# Varying a minibinder against a DUF6933 protein

The target is a DUF6933 domain-containing protein from Cytophagales.

Target sequence: MPIHLYQSRKVKRYLGDHIYMDSPWPEEQIDPLTIWYVDVFFINRARYLVLANPLTKLTFFVFKYSRKTHKDFLETFHQNLSVSIRAGGIDPTLYLQKCELFVPYTQTNRSATAHLSRIKQDYEYSIASDLEEMPVEIAENQFNTKIIRNPCSFGGPGFDMPIRRFHHELLLRRWV

Starting binder sequence: MSEEEKEKLEQELMRVYTELKKKFRKKSKKAKSKGNKKSTKIVKRIIYQLHEGFFSFWDIIQSL

Modelled complex:
Amino acid sequence: MPIHLYQSRKVKRYLGDHIYMDSPWPEEQIDPLTIWYVDVFFINRARYLVLANPLTKLTFFVFKYSRKTHKDFLETFHQNLSVSIRAGGIDPTLYLQKCELFVPYTQTNRSATAHLSRIKQDYEYSIASDLEEMPVEIAENQFNTKIIRNPCSFGGPGFDMPIRRFHHELLLRRWV
Amino acid sequence: MSEEEKEKLEQELMRVYTELKKKFRKKSKKAKSKGNKKSTKIVKRIIYQLHEGFFSFWDIIQSL
Repeated sequence: MPIHLYQSRKVKRYLGDHIYMDSPWPEEQIDPLTIWYVDVFFINRARYLVLANPLTKLTFFVFKYSRKTHKDFLETFHQNLSVSIRAGGIDPTLYLQKCELFVPYTQTNRSATAHLSRIKQDYEYSIASDLEEMPVEIAENQFNTKIIRNPCSFGGPGFDMPIRRFHHELLLRRWV
Repeated sequence: MSEEEKEKLEQELMRVYTELKKKFRKKSKKAKSKGNKKSTKIVKRIIYQLHEGFFSFWDIIQSL
């Protein structure tokens, strides 16, 4: 199955076209659990990607992204998402096996883009501070371990954690 | 403690945490518009610490 990757205008310049298939997938055949929004922010001129699944609001980062150091973006996506899912006590194997390639889209969901903006506001300073004291790989893993439990609203009464919603969606699909 | 009481406490913690983050985001935005970079950074750090505190309180609730 493809990853349906919705990009901000800024991030399109950095990922490039080589990772995408030639034509869009019909929208009625899209599993919402395979939809990912991606945006970019900057700390000391280095790129930081933030990715979120709008259905569950599950979110993770890619620190100091560049095509030179992250030559295979699918591998990067698998590795960093695996850290986040495993931190929730969940086996990501079946989900990640379904994440085989990227299909590009332009961001249209205002709630998803607002979620990414709030995450940038909440974490930007602390990421910069921690990188002064620890290696980038350690900091990246720590933030990807914590962010999965950020309480979110999902349109109904009350709140939930993204990792609990993601686990529920995997159970419904029998992908765990 | 009953599962219903635990769920109510979980929801209250999540609600309070979310409302506090919202209030401090507004304070950060106000400080930024006034050009107060020190206050903006302090407020952003408080928001991050609220998340760390939330996780700690969540674990306490699970142990009840």

Every structure and binding outcome here is computed, and none comes from measurement.

## 1. Y17Q and R45V

Y17, in the binder's first helix, rests against target P151, while R45, in its second, lies on target Y125. Replacing both is expected to reduce affinity sharply, so the starting design remains the parent sequence. No reliable pose emerges. Losing an aromatic ring against proline is a plausible cause, although the valine may contribute.

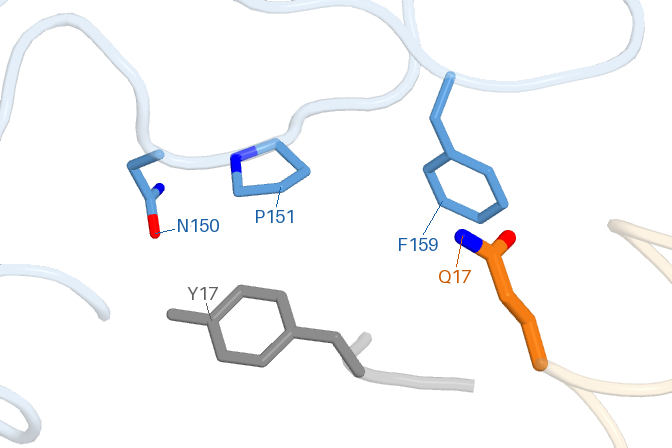
Y17Q, overlaid on the parent's pose near target N150, P151 and F159, with the old side chain gray, the new one orange and target residues blue. Each close-up shows one of several predicted models, with close polar atoms joined by dashes; the description keeps to bonds found in a majority of the models.

## 2. M14Y and R15V

In the first helix, M14 sits among target loop residues P151, F159 and D160, and R15 leans on F159. This variant is a poorer predicted binder, and its placement is uncertain. A rigid, polar-tipped tyrosine may fit less well than flexible methionine, and valine shortens the reach toward F159.

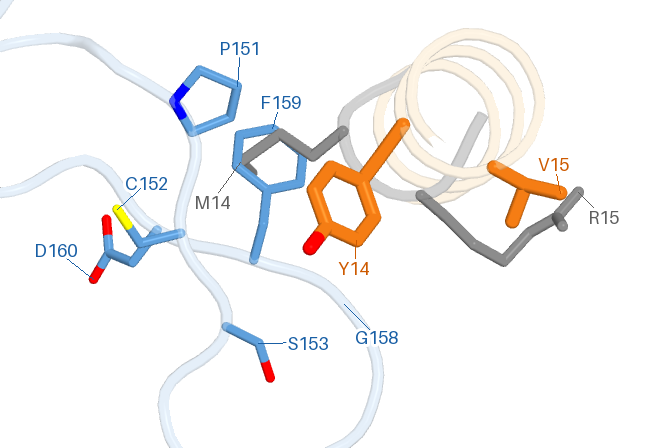
M14Y and R15V beside target P151, F159 and D160.

## 3. E10P and E52R

Binder E10 grazes target R164, and E52 forms a salt bridge with target K146. Predicted binding is reduced, with no dependable pose. Proline lacks the backbone NH that a helix needs and may disrupt the first helix. The charge reversal at 52 cannot be judged separately.

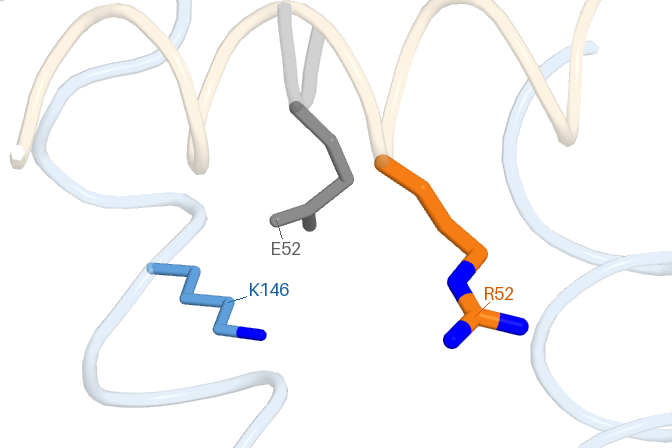
E52R beside target K146.

## 4. K41E and F55Y

Both positions lie in the second helix, where K41 touches target Y125 and F55 contacts target R149. Predicted binding is essentially unchanged, and the parent sequence stays. E41 makes no lasting contact, while Y55 rests on target K146 and hydrogen-bonds to its backbone. Either both changes matter little or they offset each other.

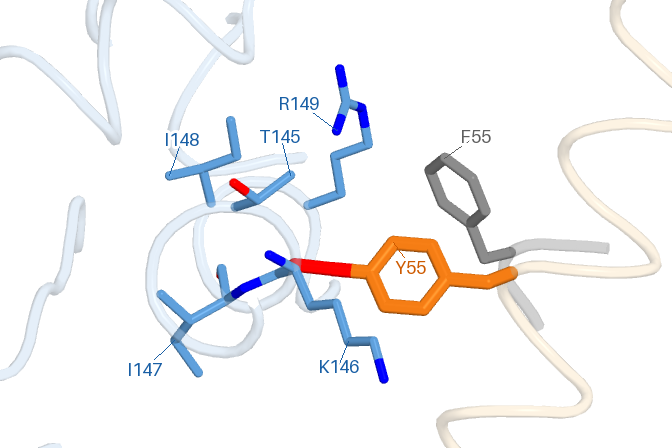
F55Y near target K146, I147 and R149.

## 5. E52Q and F55Y

Here the tyrosine replacement at 55, beside target R149, accompanies removal of the E52 charge that pairs with target K146. No clear change in affinity is expected. Q52 loses steady contact, and Y55 lies against K146, hydrogen-bonding to its backbone and to target Y123. The original salt bridge appears dispensable, at least with tyrosine nearby.

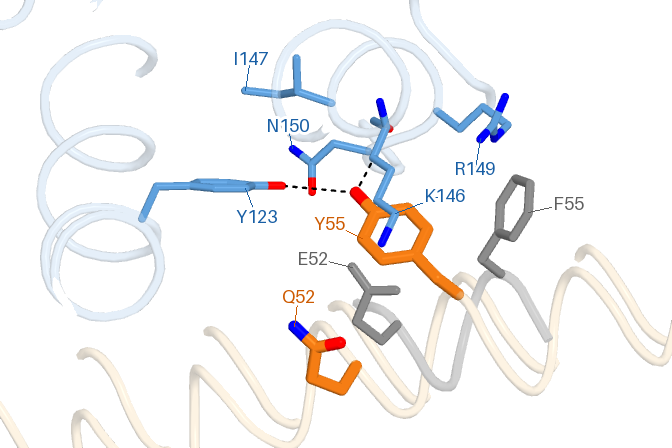
F55Y and E52Q with target Y123, K146 and R149.

## 6. R15E and F54N

Binder R15 contacts target F159, and F54 presses on target P151 from the second helix. The variant is a poorer predicted binder and has no well-defined pose. Small, polar asparagine probably covers proline less effectively than phenylalanine, and glutamate may be a weaker partner for the F159 ring.

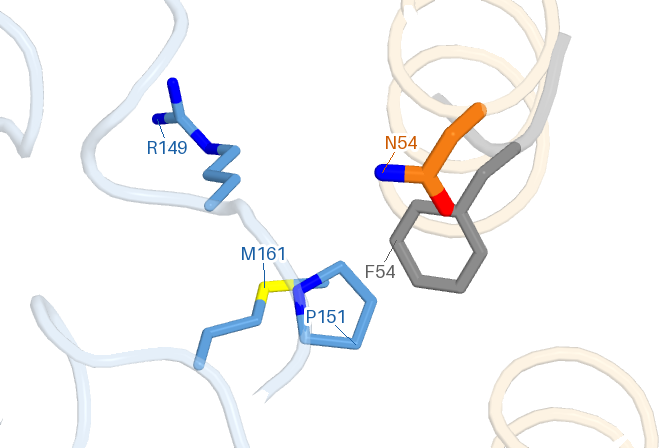
F54N near target R149, P151 and M161.

## 7. R25E and K44H

Binder R25 forms a salt bridge with target D122 while lying against the like-charged target R118. Binder K44 rests on target Y125. Together the replacements are expected to reduce affinity, and the pose becomes uncertain. Glutamate could suit R118 but would repel D122, which may matter more. The histidine's share is unknown.

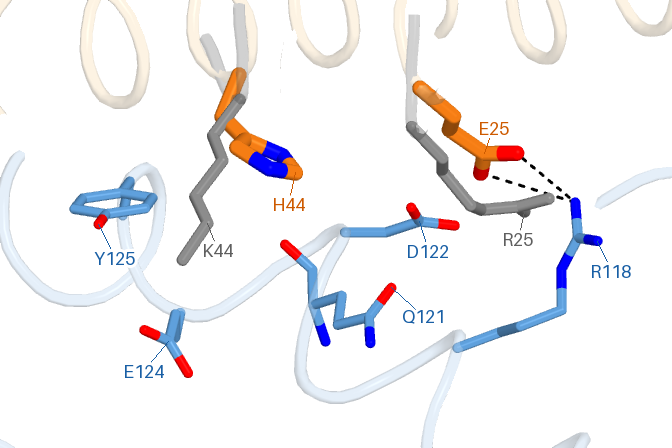
R25E and K44H with target R118, D122 and Y125.

## 8. Q11H and H51N

Binder Q11 hydrogen-bonds to the backbone of target F159, and H51 sits against target Y123. Predicted binding hardly moves, so neither replacement is kept. H11 only brushes F159, whereas N51 retains the Y123 contact and bonds to the backbone of target D122. One hydrogen bond may simply make up for the other.

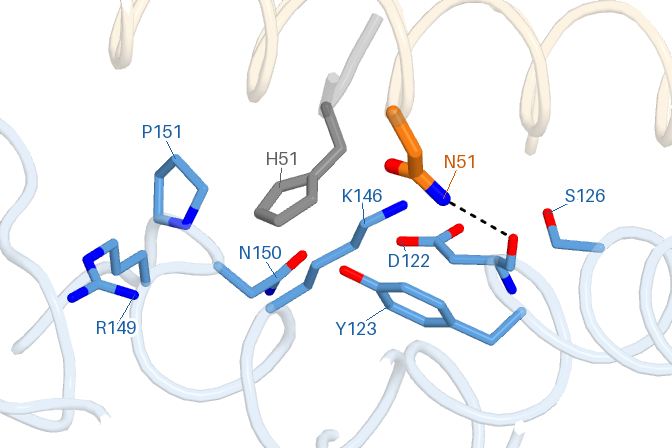
H51N among target D122, Y123 and S126.

## 9. Y48R and W58H

These second-helix aromatics touch separate patches of the target: Y48 meets S126 and F143, and W58 meets M161 and R164. The variant is a much better predicted binder and becomes the parent sequence.

R48 extends along target Y125, S126 and S129 to form a salt bridge with D130. H58 stays on target M161 and hydrogen-bonds to R149. Elsewhere, binder M14 now reaches target M161, and binder H51 bonds to target S126. Arginine seems well matched to a polar helix face with an acid at its end, and the smaller histidine may let the helices settle closer. The credit cannot be divided between them.

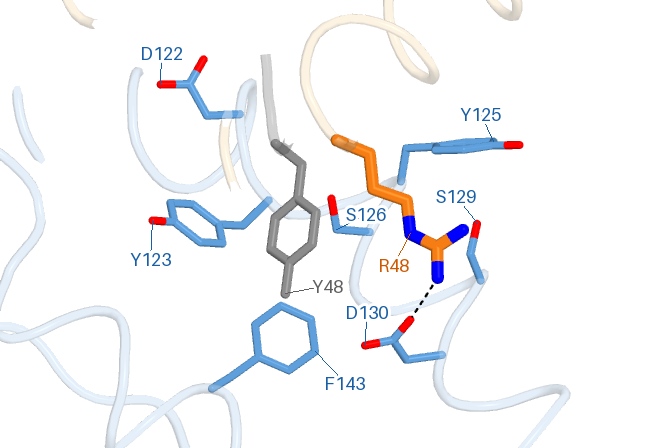
Y48R with target Y125, S126, S129, D130 and F143.

## 10. K21L and Q62M

K21, in the first helix, forms a salt bridge with target D122 and a hydrogen bond with target N150. Q62, near the binder's C terminus, only skims target R164. Predicted binding is improved, and both replacements are carried forward.

L21 lies against D122 without either polar bond, and M62 remains marginal. The contacts do not explain the gain well. Leucine may avoid the cost of burying a charge while binder R25 still pairs with D122.

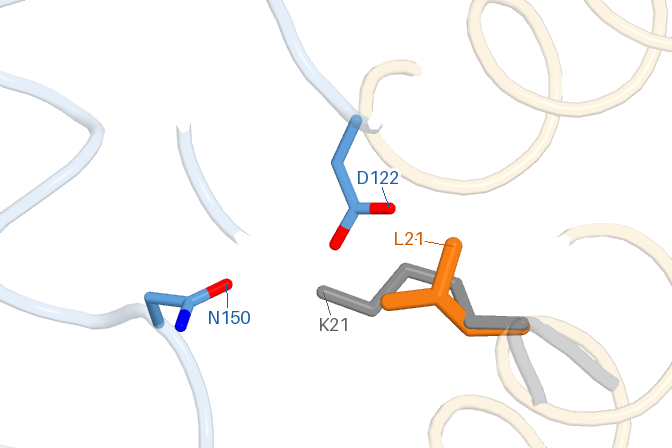
K21L beside target D122 and N150.

## 11. M14H and D59N

Binder M14 now nestles among target P151, F159, D160 and M161, and D59, in the second helix, pairs with target R149. A large drop in affinity is expected, and no convincing pose is found. Histidine brings polarity into a mostly nonpolar patch, while asparagine removes the charge facing R149. Either could be responsible.

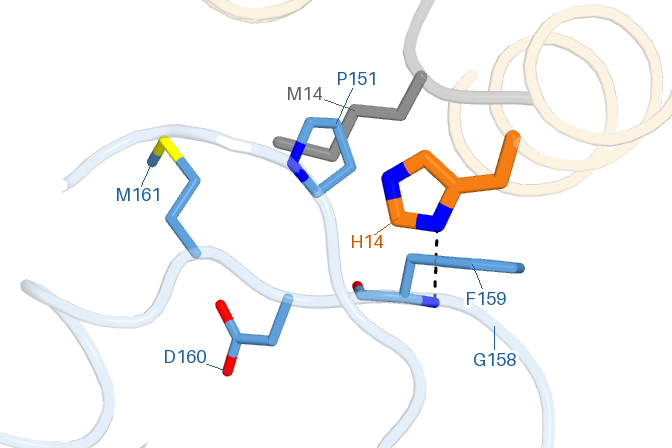
M14H among target P151, F159, D160 and M161.

## 12. M14F and I47F

This variant puts phenylalanine at both M14, in the target's P151–M161 patch, and I47, which touches target D122. Predicted binding is about the same, and the parent sequence is retained.

F14 keeps contact with target P151, F159 and M161, and F47 reaches Y125 as well as D122. Binder S28, K32 and R48 gain polar bonds to target Y125, E124 and E133, respectively, but R45 leaves Y125 and R48 leaves both Y125 and S126. Position 14 apparently accepts a ring that is wholly nonpolar.

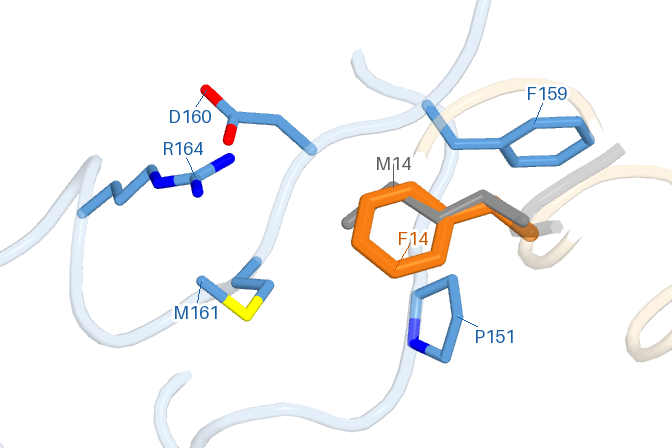
M14F near target P151, F159 and M161.

## 13. R25K and F54L

Binder R25 lies along target R118 and Q121 and pairs with D122, while F54 covers target P151. Although both replacements are conservative, the variant is a far poorer predicted binder, with no trustworthy pose. Charge and hydrophobicity alone may be insufficient here: the broad guanidinium group, the flat ring or both could matter.

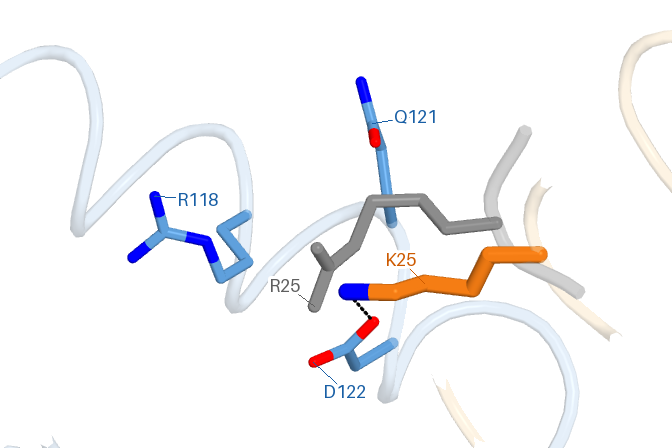
R25K beside target R118, Q121 and D122.

## 14. M14Y and D59Y

Tyrosines replace binder M14, beside target P151 and F159, and D59, the salt-bridge partner of target R149. Predicted binding is greatly reduced, and the binder cannot be placed with confidence. Since phenylalanine is tolerated at 14 in variant 12, the tyrosine hydroxyl is a suspect. However, this variant also loses the acid at 59, as variant 11 does.

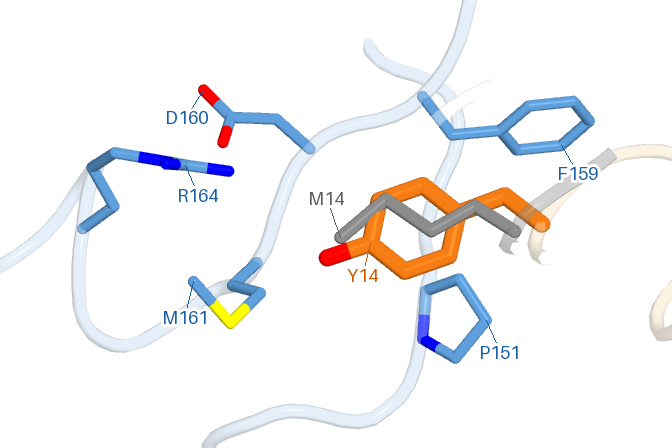
M14Y with target P151, F159, D160 and M161.

## 15. R25E and F55E

Glutamates take the places of binder R25, paired with target D122, and F55, which now rests on target K146 and R149. The pair is expected to reduce affinity substantially.

E25 sits near the like-charged D122, and E55 touches only K146, without a salt bridge. Binder I47 also loses target D122, and R48 loses target S129. Repulsion and the missing ring probably combine to loosen the interface.

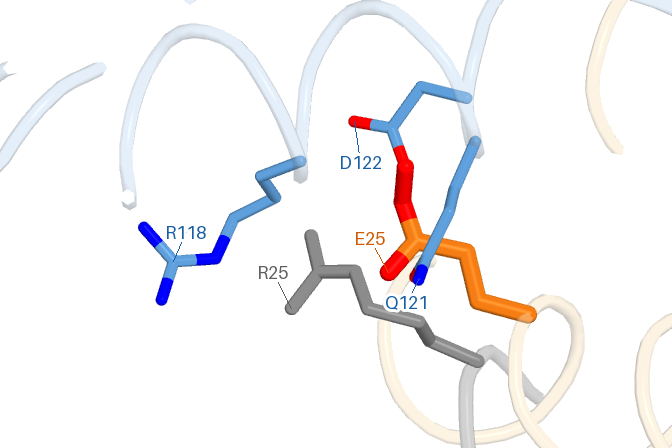
R25E near target R118, Q121 and D122.

## 16. S28L and E52K

S28, in the first helix, has no stable target contact. In the current parent sequence, E52 lies close to another acid, target D130. This variant is a better predicted binder, and it takes over as parent.

K52 forms a salt bridge with D130, and L28 settles on target Q121, which binder R25 no longer touches. Turning repulsion into attraction is a likely benefit, though leucine may help too. The positive charge tried at 52 in variant 3 is no direct comparison, since it comes with a proline and a parent whose E52 faces K146.

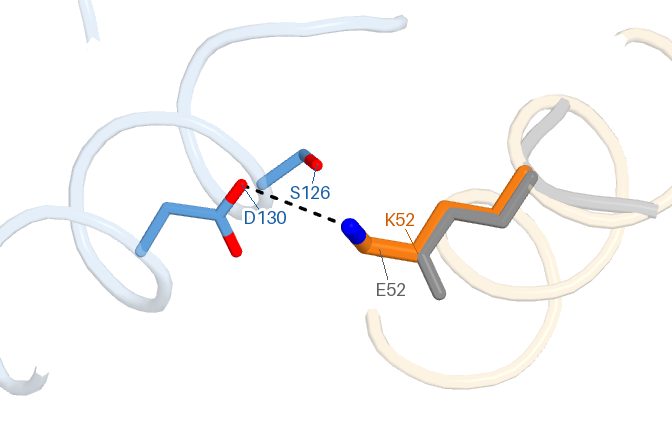
E52K with target S126 and D130.

## 17. R15S and R48L

Binder R15 lies on target F159, and R48 runs along target Y125, S126 and S129 to D130. Predicted binding is reduced. S15 still touches F159, and L48 keeps Y125 and S126 but loses S129 and the D130 salt bridge. This suggests that arginine's length and charge count at 48, although shortening residue 15 may also cost something.

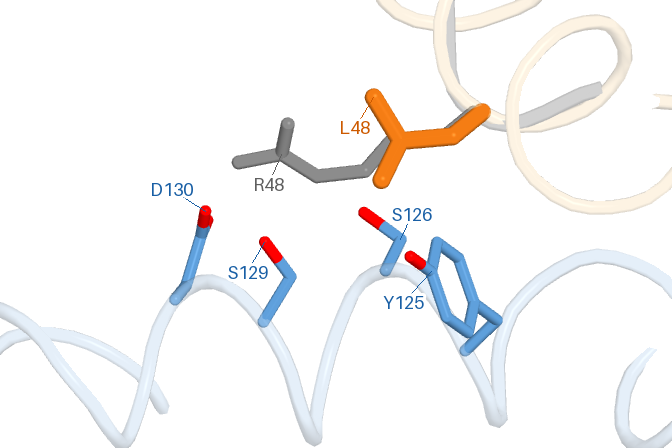
R48L beside target Y125, S126, S129 and D130.

## 18. R25K and K44M

Binder R25 contacts target R118 and pairs with D122, while K44 lies on target Y125. The result is a poorer predicted binder.

K25 preserves the salt bridge but leaves R118, and M44 stays on Y125. Binder L28, I47 and R48 lose their packing against target Q121, D122 and Y125, respectively. New bonds from R48 to target E133 and from H51 to the D122 backbone apparently do not compensate. Arginine at 25 may help seat the binder, though the lost charge at 44 could also contribute.

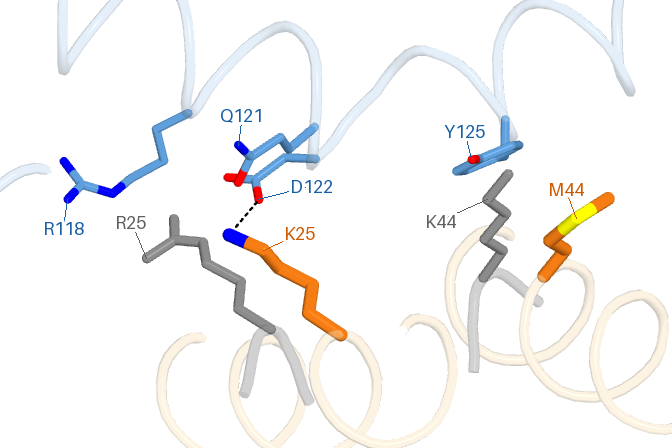
R25K and K44M with target R118, Q121, D122 and Y125.

## 19. K44R and R45I

Binder K44 and R45 both rest on target Y125. Predicted binding is effectively unchanged, so neither replacement is adopted. R44 and I45 both maintain the contact. The tolerance of a branched, nonpolar residue at 45 hints that Y17Q is the larger problem in variant 1.

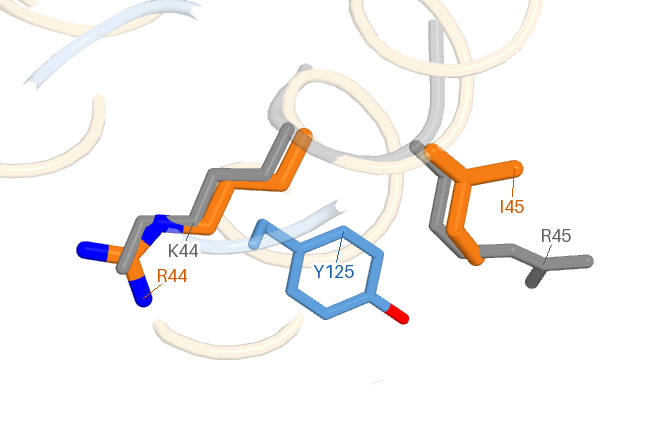
K44R and R45I beside target Y125.

## The final design and what the target favors

The best design overall is variant 16, which carries K21L, S28L, Y48R, E52K, W58H and Q62M. It is a far better predicted binder than the start, and its interface is modelled with confidence.

Final binder sequence: MSEEEKEKLEQELMRVYTELLKKFRKKLKKAKSKGNKKSTKIVKRIIRQLHKGFFSFHDIIMSL

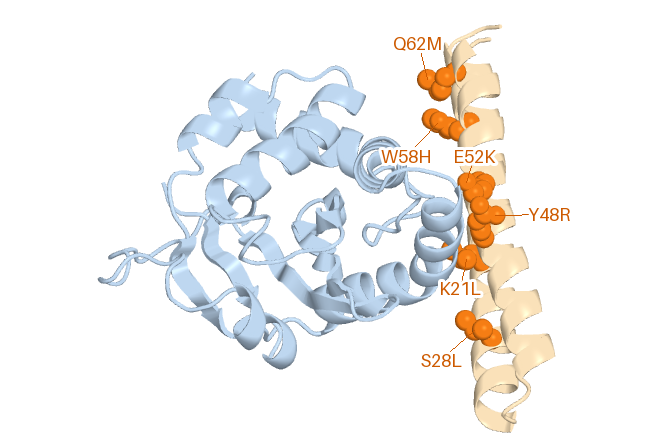
The final complex, with the target pale blue, the binder pale orange and side chains that differ from the start shown as orange spheres.

Because every variant changes a pair of residues, the preferences at single positions are inferences. Against the target's P151, F159 and M161, the predictions favor nonpolar coverage: methionine or phenylalanine at binder position 14, with aromatic Y17 and F54 on the proline and R15 left on F159.

Along the target helix bearing D122 and D130, they favor long, positive side chains. Binder R25 pairs with D122, R48 and K52 pair with D130, and lysine or arginine at 44 lies on Y125. Leucines at 21 and 28 add packing. Around target K146 and R149, the favored binder residues are an aromatic at 55, a hydrogen-bonding histidine at 58 and an acid at 59.

The predictions argue against acids facing target D122 or D130, polar rings at binder position 14 and proline within the first helix. Even conservative replacements of R25 and F54 call for caution, whereas positions 11, 41, 45 and 51 appear more forgiving.